Designing a nanobody against a Flavobacterium plasmid stabilization protein

The target is a plasmid stabilization protein from Flavobacterium, or possibly one domain of it.

Target sequence: MGLKIYWTDSAKIEVKSIYVFFKRETSAVVAKKFIKEITDQVKLLIDQPYLGKVDQQLIGSSREFRHLIYGNYKIIYWLNIDNDQVEIWDVFDCRQEPLKIKRTK

Starting nanobody sequence: QVQLVESGGGLVQAGGTLKLSCAASGSILSIGIMAWYRQAPGKQRELVASIIADVLKIYADSVKGRFTISKDNAENTLYLRMNSLKPEDTAVYYCKATTLYRGIAGNYWGQGTQVTVSS

This is the structural model for those sequences.
């Protein structure tokens, strides 16, 4: 058994917000497909935990955050190796204002 | 505010090819969804294809394998390449952009371009 994916409460809220937006503006089918694509990117980290790059905007925090890119969205994660976890801390449209970055502190 | 201008429509024989363009201007960095819709006479406007978050492409079943949606981010232009056109594809084609900024969504439409496919 390898690493497990853990979603922070903040990351879950962001994913729900993304789902609600795409469901409203397209359809439930499209929104579910987009969320599945995001979660599939995250699942790659189980076998390839270093796939994402170190996030330069979060250098200096107590954790070494990494990110994946999927289209316009950034997925912020941290490798909690001591507990065999990959922790997902944020998912956001990286063209949005930097206020969303503050939630990962 | 986003402005959308379609071009590339016209008359084409069945089996032919057209490429539609939709040039976007204004507050384009907030665009999260771009799409092509069409409306045939006497019918409701229907989705043809969309690009979600510049990465996820969605097609109506009736056009899969024949139509290709793409976007040139340097020119802020959405394309629809239409191959193997059928008379049933005859419609006004509309470009749509959906923005999201600080939780507020906006929807913007072009004026449409006519595509006519003759037998």
């Amino acid at each position: 058994m390898g690493l497990k994916i853990y979603w922070t409460d903040s990351a879950k809220i962001e994913v729900k917000s993304i789902y609600v937006f795409f469901k409203r503006e397209t359809s439930a089918v499209v929104a579910k497909k987009f969320i599945k694509e995001i979660t599939d990117q995250v699942k790659l980290l189980i076998d390839q935990p270093y796939l994402g790059k170190v996030d330069q905007q979060l250098i200096g925090s107590s954790r070494e955050f990494r990110h994946l890119i999927y289209g316009n969205y950034k997925i912020i994660y941290w490798l909690n190796i001591d507990n065999d976890q990959v922790e997902i801390w944020d998912v956001f449209d990286c063209r949005q204002e930097p206020l969303k970055i503050k939630r990962t502190k | 505010q986003v402005q959308l201008v379609e071009s590339g429509g016209g008359l084409v024989q069945a089996g032919g090819t057209l490429k539609l363009s939709c040039a976007a201007s204004g507050s384009i960095l907030s665009i999260g969804i771009m799409a092509w819709y069409r409306q045939a006479p006497g019918k409701q406007r229907e989705l043809v294809a969309s690009i979600i978050a510049d990465v996820l492409k969605i097609y109506a079943d009736s056009v899969k394998g024949r139509f290709t949606i793409s976007k040139d981010n340097a020119e802020n232009t959405l394309y629809l390449r239409m191959n193997s056109l059928k008379p049933e594809d005859t419609a006004v084609y509309y470009c749509k952009a959906t923005t999201l900024y600080r939780g507020i969504a906006g929807n913007y439409w072009g004026q449409g371009t006519q595509v006519t496919v003759s037998s």

The target's site combines helical residues, including F21, F22, E25, V30, K33 and F34, with strand and loop residues around N72 and from D93 to E97. Numbering runs sequentially along each chain, without an antibody scheme, and changes are always in the nanobody, whose binding loops are CDR1, CDR2 and CDR3. All structures and outcomes here are computed, and none has been checked by experiment. Each variant is built on and compared with the running best, initially the starting design.

What comes of D to H at position 54 in CDR2, with T to H at position 98 in CDR3?

Result: The variant is predicted to bind far worse. Originally, binder D54 rests against target N72, and binder T98 against target F21 and E25. With both histidines, no reliable pose emerges. Either ring might crowd its neighbours.

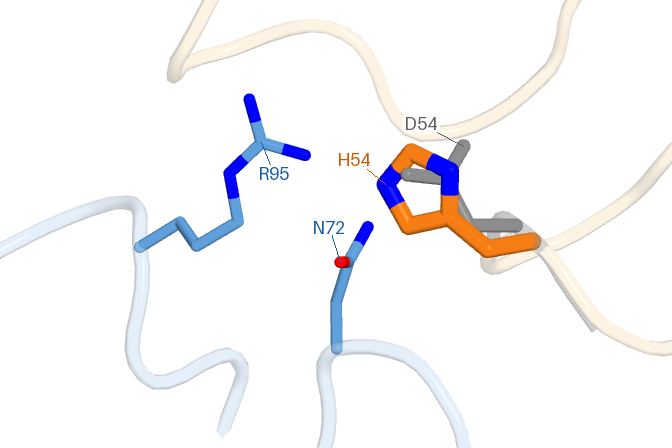
D to H at position 54 near target N72 and R95, with the old side chain gray, the new one orange and target residues blue. Dashes in these pictures mark polar contacts in a single prediction; some don't hold up in repeat predictions, and the text doesn't count them.

How about I to Q at position 31 in CDR1, with T to N at position 98?

Result: This pair is expected to hurt badly. The isoleucine only grazes target N72 and R95, while the threonine lies against target F21 and E25. Both replacements are more polar, but the complex is too uncertain to show which matters.

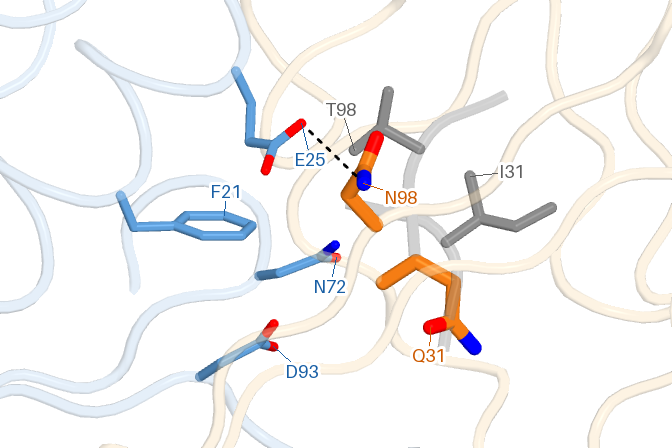
I to Q at position 31 and T to N at position 98, with target F21, E25, N72 and D93.

What happens with I to L at position 33 in CDR1 and L to I at position 56 in CDR2?

Result: Predicted binding is worse. Binder residue 33 keeps target F21 but trades F22 for E25, while residue 56 stays against target K33 and F34. Losing an aromatic partner could be costly, though the two changes are not separated.

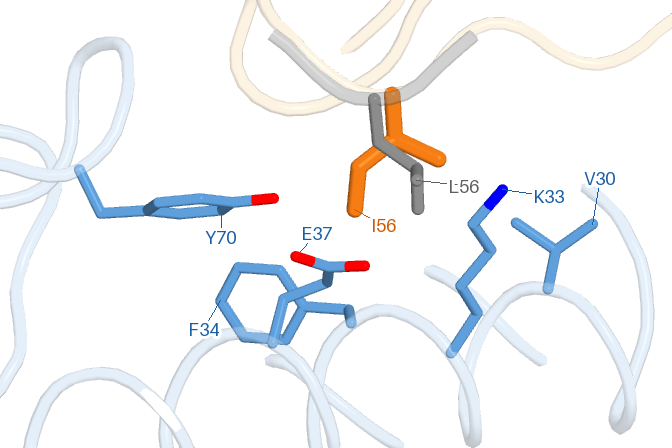
L to I at position 56, with target V30, K33 and F34.

What about T to D at position 98 and T to S at position 99, both in CDR3?

Result: A large loss of binding is predicted, and the nanobody cannot be placed with confidence. Binder T99 only brushes target F21, but T98 adjoins target E25, which might repel an aspartate. Both changes also remove a methyl group.

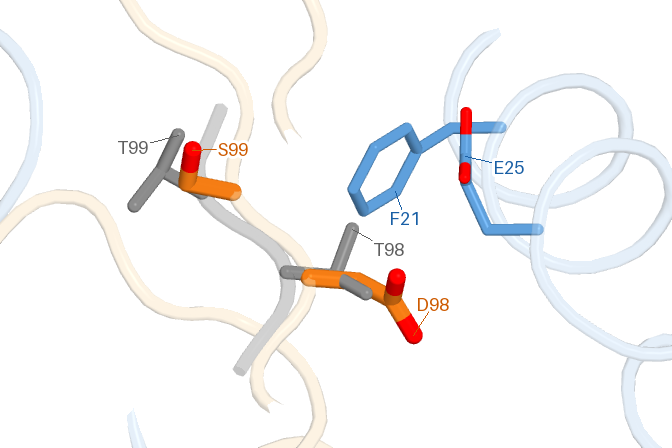
T to D at position 98 and T to S at position 99, with target F21 and E25.

How does Y to F at position 101 in CDR3 fare?

Result: It is expected to make little difference, and is not kept. The tyrosine skims target Q96 and E97, and the phenylalanine only Q96. Binder R102 also loses its salt bridge to target E97, so neither that bridge nor the hydroxyl seems essential.

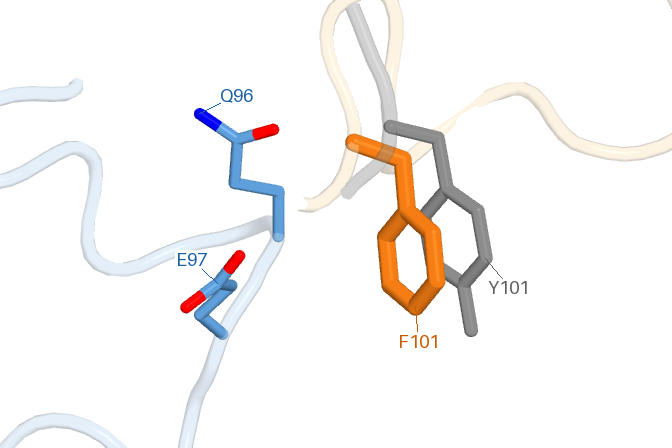
Y to F at position 101, with target Q96 and E97.

What follows from I to L at position 31 with T to R at position 98?

Result: The variant is predicted to bind much worse, with no dependable pose. Arginine could in principle pair with target E25, but may be too long for the threonine's place beside target F21. The leucine, replacing a lightly engaged residue, could also contribute.

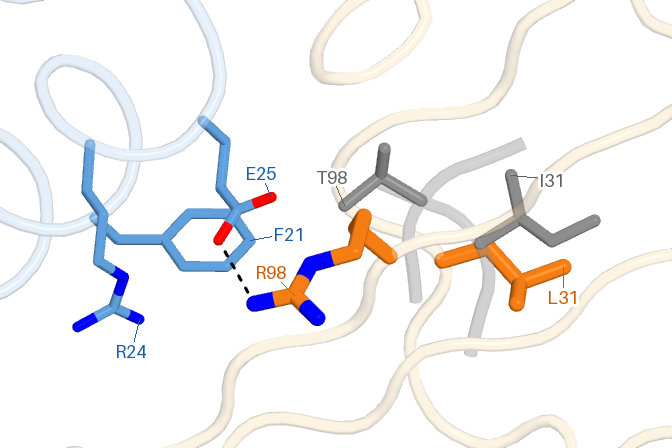
I to L at position 31 and T to R at position 98, with target F21, R24 and E25.

What does A to Y at position 53 in CDR2 do?

Result: It is expected to hurt severely. The alanine nestles against target F34 and Y73, and its backbone hydrogen-bonds to that of target N72. Tyrosine yields no convincing complex, probably because its ring cannot fit where the backbones come so close.

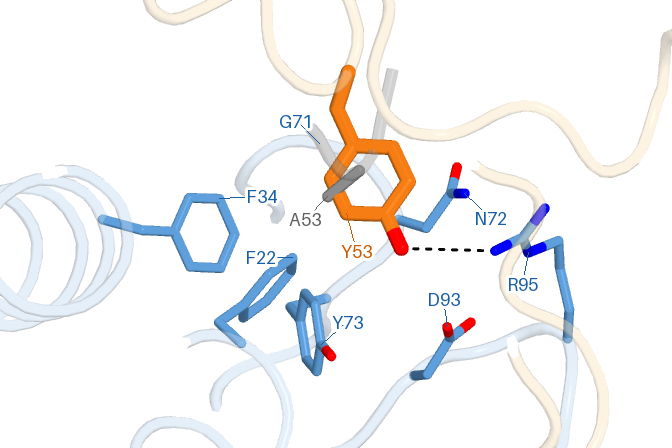
A to Y at position 53, with target F34, N72 and Y73.

And A to V at position 53?

Result: This too is predicted to bind far worse, with no settled pose. Valine adds just two methyl groups, which suggests that the space by target F34 and Y73 has almost no room to spare.

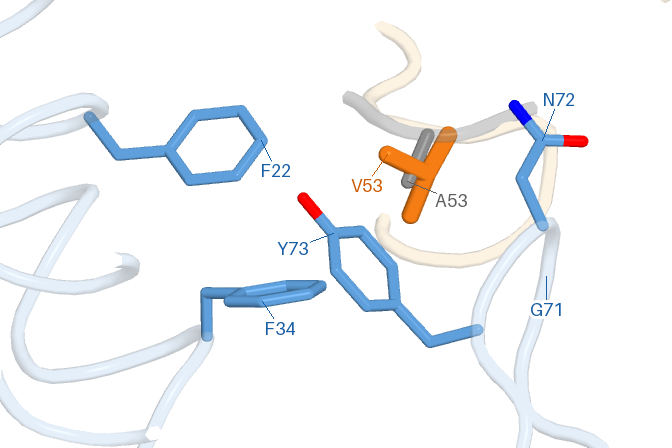
A to V at position 53, with target F34, N72 and Y73.

What is the effect of L to Y at position 56?

Result: The change is expected to hurt. Tyrosine keeps leucine's contacts with target K33 and F34 and reaches E37, while binder L29 settles against target R95. However, binder L52's predecessor in the starting sequence, I52, loses target V30, and binder R102 loses its salt bridge. The larger ring may shift the fit, but the contacts give no clear cause.

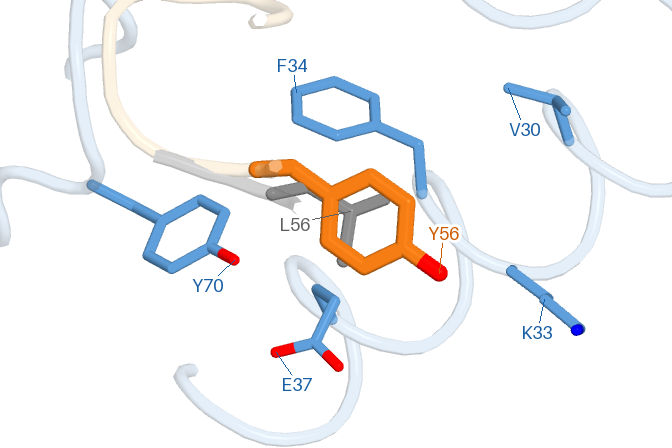
L to Y at position 56, with target K33, F34 and E37.

What about L to S at position 29 in CDR1, with N to H at position 107 in CDR3?

Result: The variant is predicted to bind better and becomes the running best. Leucine hardly meets target R95, whereas the serine's backbone hydrogen-bonds to it, as does that of binder I28. Histidine preserves asparagine's hydrogen bond to target E25, and binder D54 gains one to target N72. These bonds may outweigh the packing lost between binder I33 and target F21, and between binder I52 and target V30. Neither change can be credited alone.

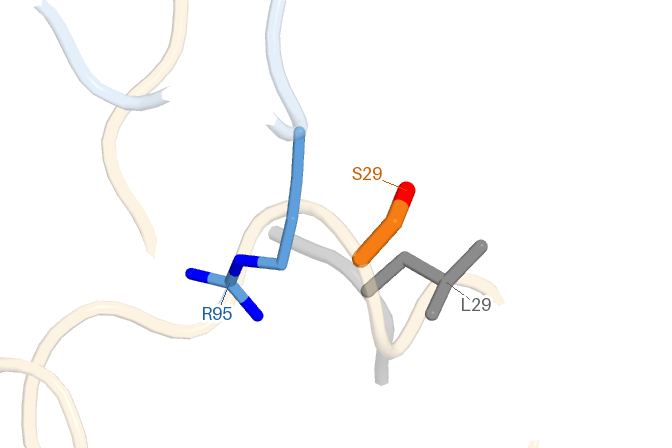
L to S at position 29, with target R95.

How does T to N at position 98 fare by itself?

Result: Binding is predicted to be worse. Threonine packs against target E25, and asparagine forms a hydrogen bond to it instead. The compact, branched shape of threonine seems to be worth more here than that bond.

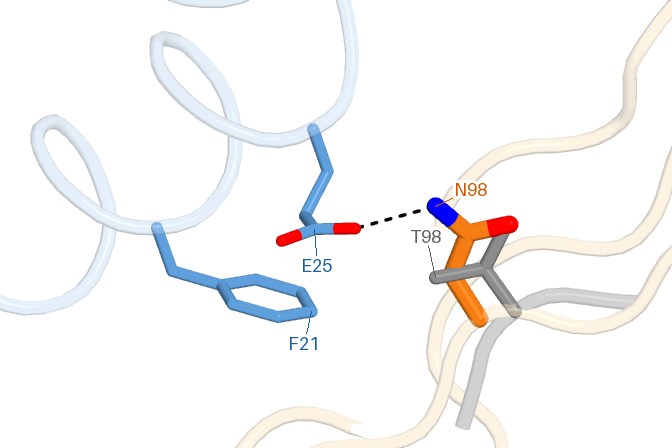
T to N at position 98, with target F21 and E25.

What comes of L to Y at position 56 with Y to G at position 101?

Result: Predicted binding is about the same, so the running best stays. The new tyrosine keeps target F34 and exchanges K33 for E37. Glycine gives up a faint touch on target Q96, while binder L100 loses its backbone hydrogen bond to Q96 and packs against target D93. The ring at position 101 looks dispensable, though the changes may offset each other.

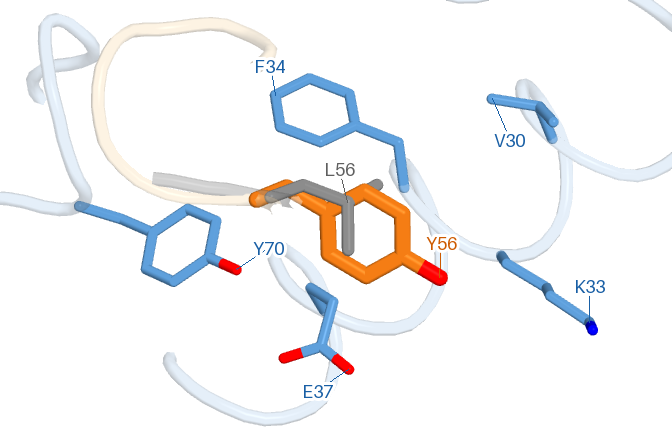
L to Y at position 56, with target K33, F34 and E37.

And I to M at position 33 with L to Y at position 56?

Result: Together they are expected to hurt greatly. Methionine keeps target F22 and extends to E25 and T26, while tyrosine again swaps target K33 for E37. Binder T98 regains target F21, but binder I28 loses its backbone bond to target R95. Methionine may displace CDR1, although it is not tested alone.

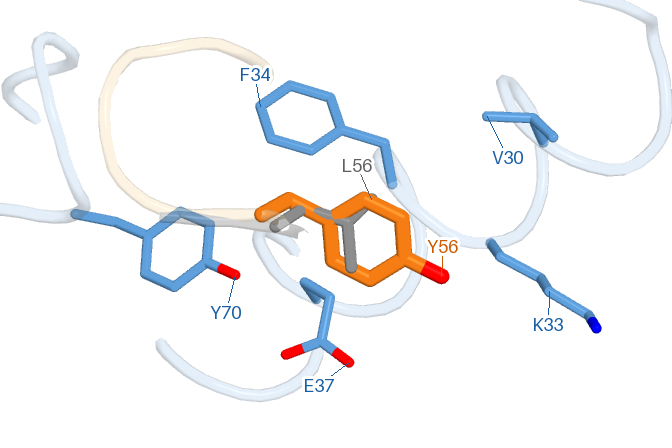
L to Y at position 56, with target K33, F34 and E37.

What does I to Q at position 52 in CDR2 do?

Result: The variant is predicted to bind far worse, and its placement becomes uncertain. Isoleucine sits against target F22 and F34, and a polar amide is probably a poor match for these nonpolar rings.

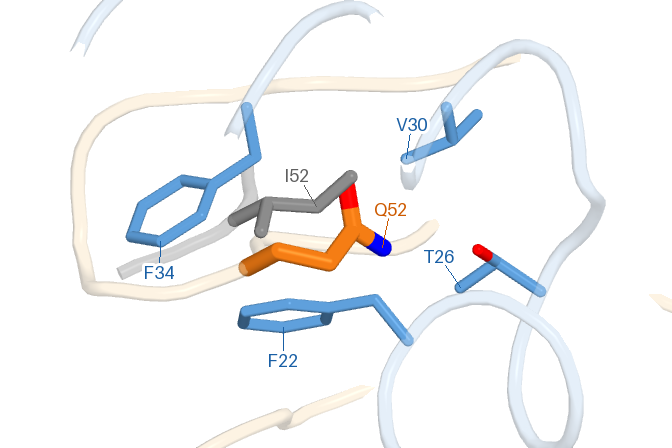
I to Q at position 52, with target F22, V30 and F34.

What happens with I to L at position 33 and T to N at position 98?

Result: A steep drop in binding is predicted. The original residues lie against target F22 and E25 respectively, and their replacements give no trustworthy pose. The asparagine alone costs less on this same design, so the leucine appears to add to the damage.

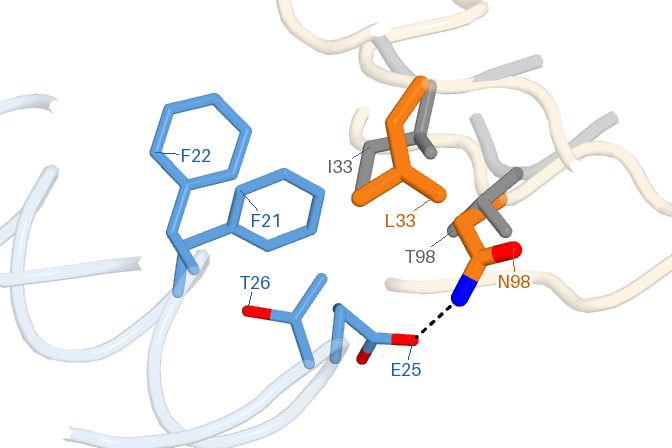
I to L at position 33 and T to N at position 98, with target F21, F22 and E25.

How about V to M at position 55 in CDR2, with L to E at position 56?

Result: The pair is expected to hurt heavily, leaving the binding mode unresolved. Valine fits against target Y70 and G71, and leucine against target K33 and F34. Methionine may be too long, or glutamate's charge may suit F34 poorly despite the nearby lysine.

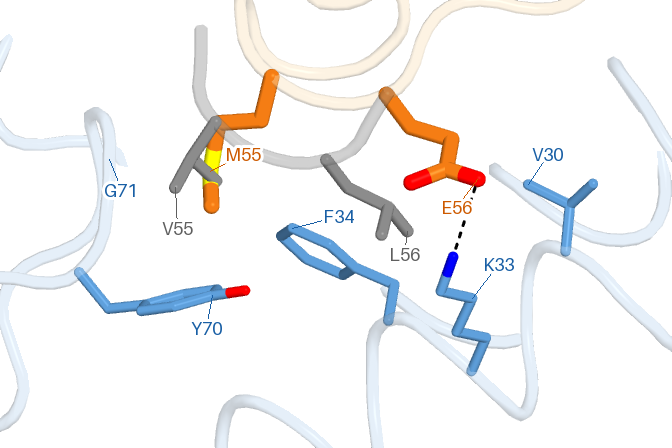
V to M at position 55 and L to E at position 56, with target K33, F34, Y70 and G71.

What follows from S to T at position 29 with I to L at position 52?

Result: This variant is predicted to bind better, and both changes carry forward. Threonine retains the backbone bond to target R95 and also packs against it. Leucine keeps target F22 and F34 and adds V30, while binder I33 and T98 both regain target F21. Fuller packing is a plausible reason, but either change could supply the benefit.

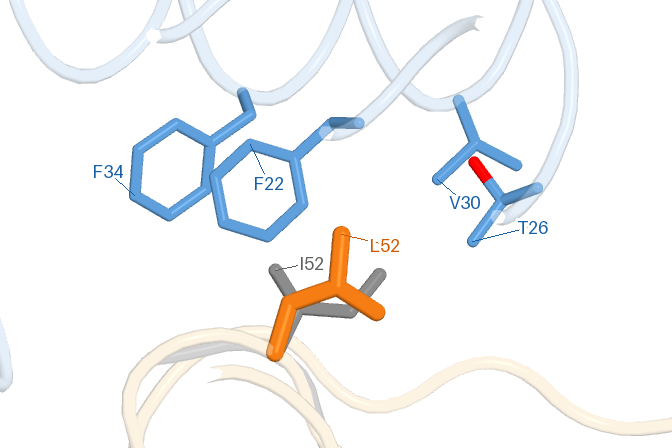
I to L at position 52, with target F22, V30 and F34.

What is the effect of G to K at position 32 in CDR1?

Result: The change is expected to help and joins the running best. Glycine scarcely reaches target F22 and R95. Lysine lies along target F21, forms a salt bridge with D93 and hydrogen-bonds to Q96. Its nonpolar stem and charged tip both find partners, apparently outweighing the packing lost by binder I33 on target E25 and binder T98 on target F21.

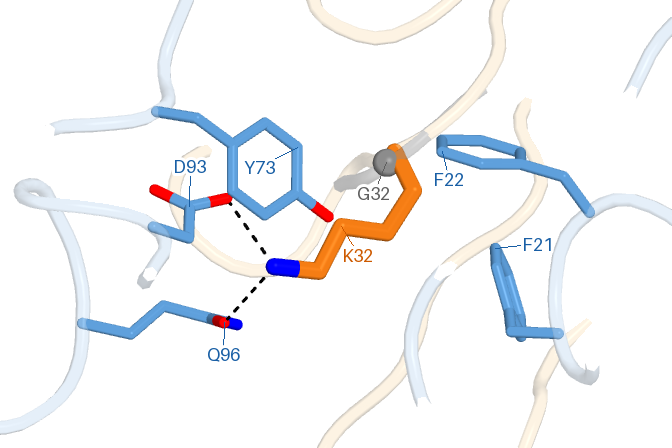
G to K at position 32, with target F21, D93 and Q96.

That variant is the overall best, with a confidently modelled interface, and is predicted to bind far better than the start. It carries L to T at position 29, G to K at position 32, I to L at position 52 and N to H at position 107.

Final nanobody sequence: QVQLVESGGGLVQAGGTLKLSCAASGSITSIKIMAWYRQAPGKQRELVASILADVLKIYADSVKGRFTISKDNAENTLYLRMNSLKPEDTAVYYCKATTLYRGIAGHYWGQGTQVTVSS

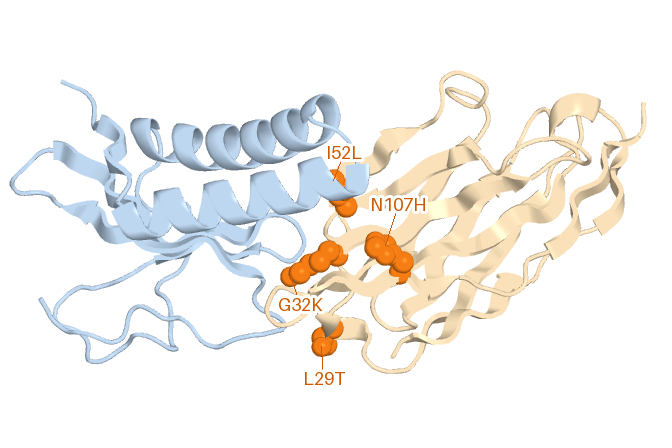
The final complex, with the target pale blue, the binder pale orange and side chains that differ from the start as orange spheres.

So what does this target want from a binder? The predictions favor nonpolar side chains on its helical face: binder I33 on target F22, binder L52 on target F22, V30 and F34, binder L56 on target K33 and F34, and binder L100 on target F21. They also favor tiny binder A53 beside target F34 and Y73, with binder D54 bonding to target N72 and binder V55 against target Y70 and G71.

Around these, the favored design has lysine at position 32 reaching target D93 and Q96, and small polar T29 in a CDR1 whose backbone bonds to target R95. Binder T98 packs against target E25, and binder H107 hydrogen-bonds to it. Position 101 appears tolerant.

The predictions argue against enlarging position 53, putting a polar amide at position 52 or replacing threonine at position 98. Variants that replace isoleucine at position 31 or 33 also fare poorly, though always alongside another change, and tyrosine at position 56 never brings a predicted gain.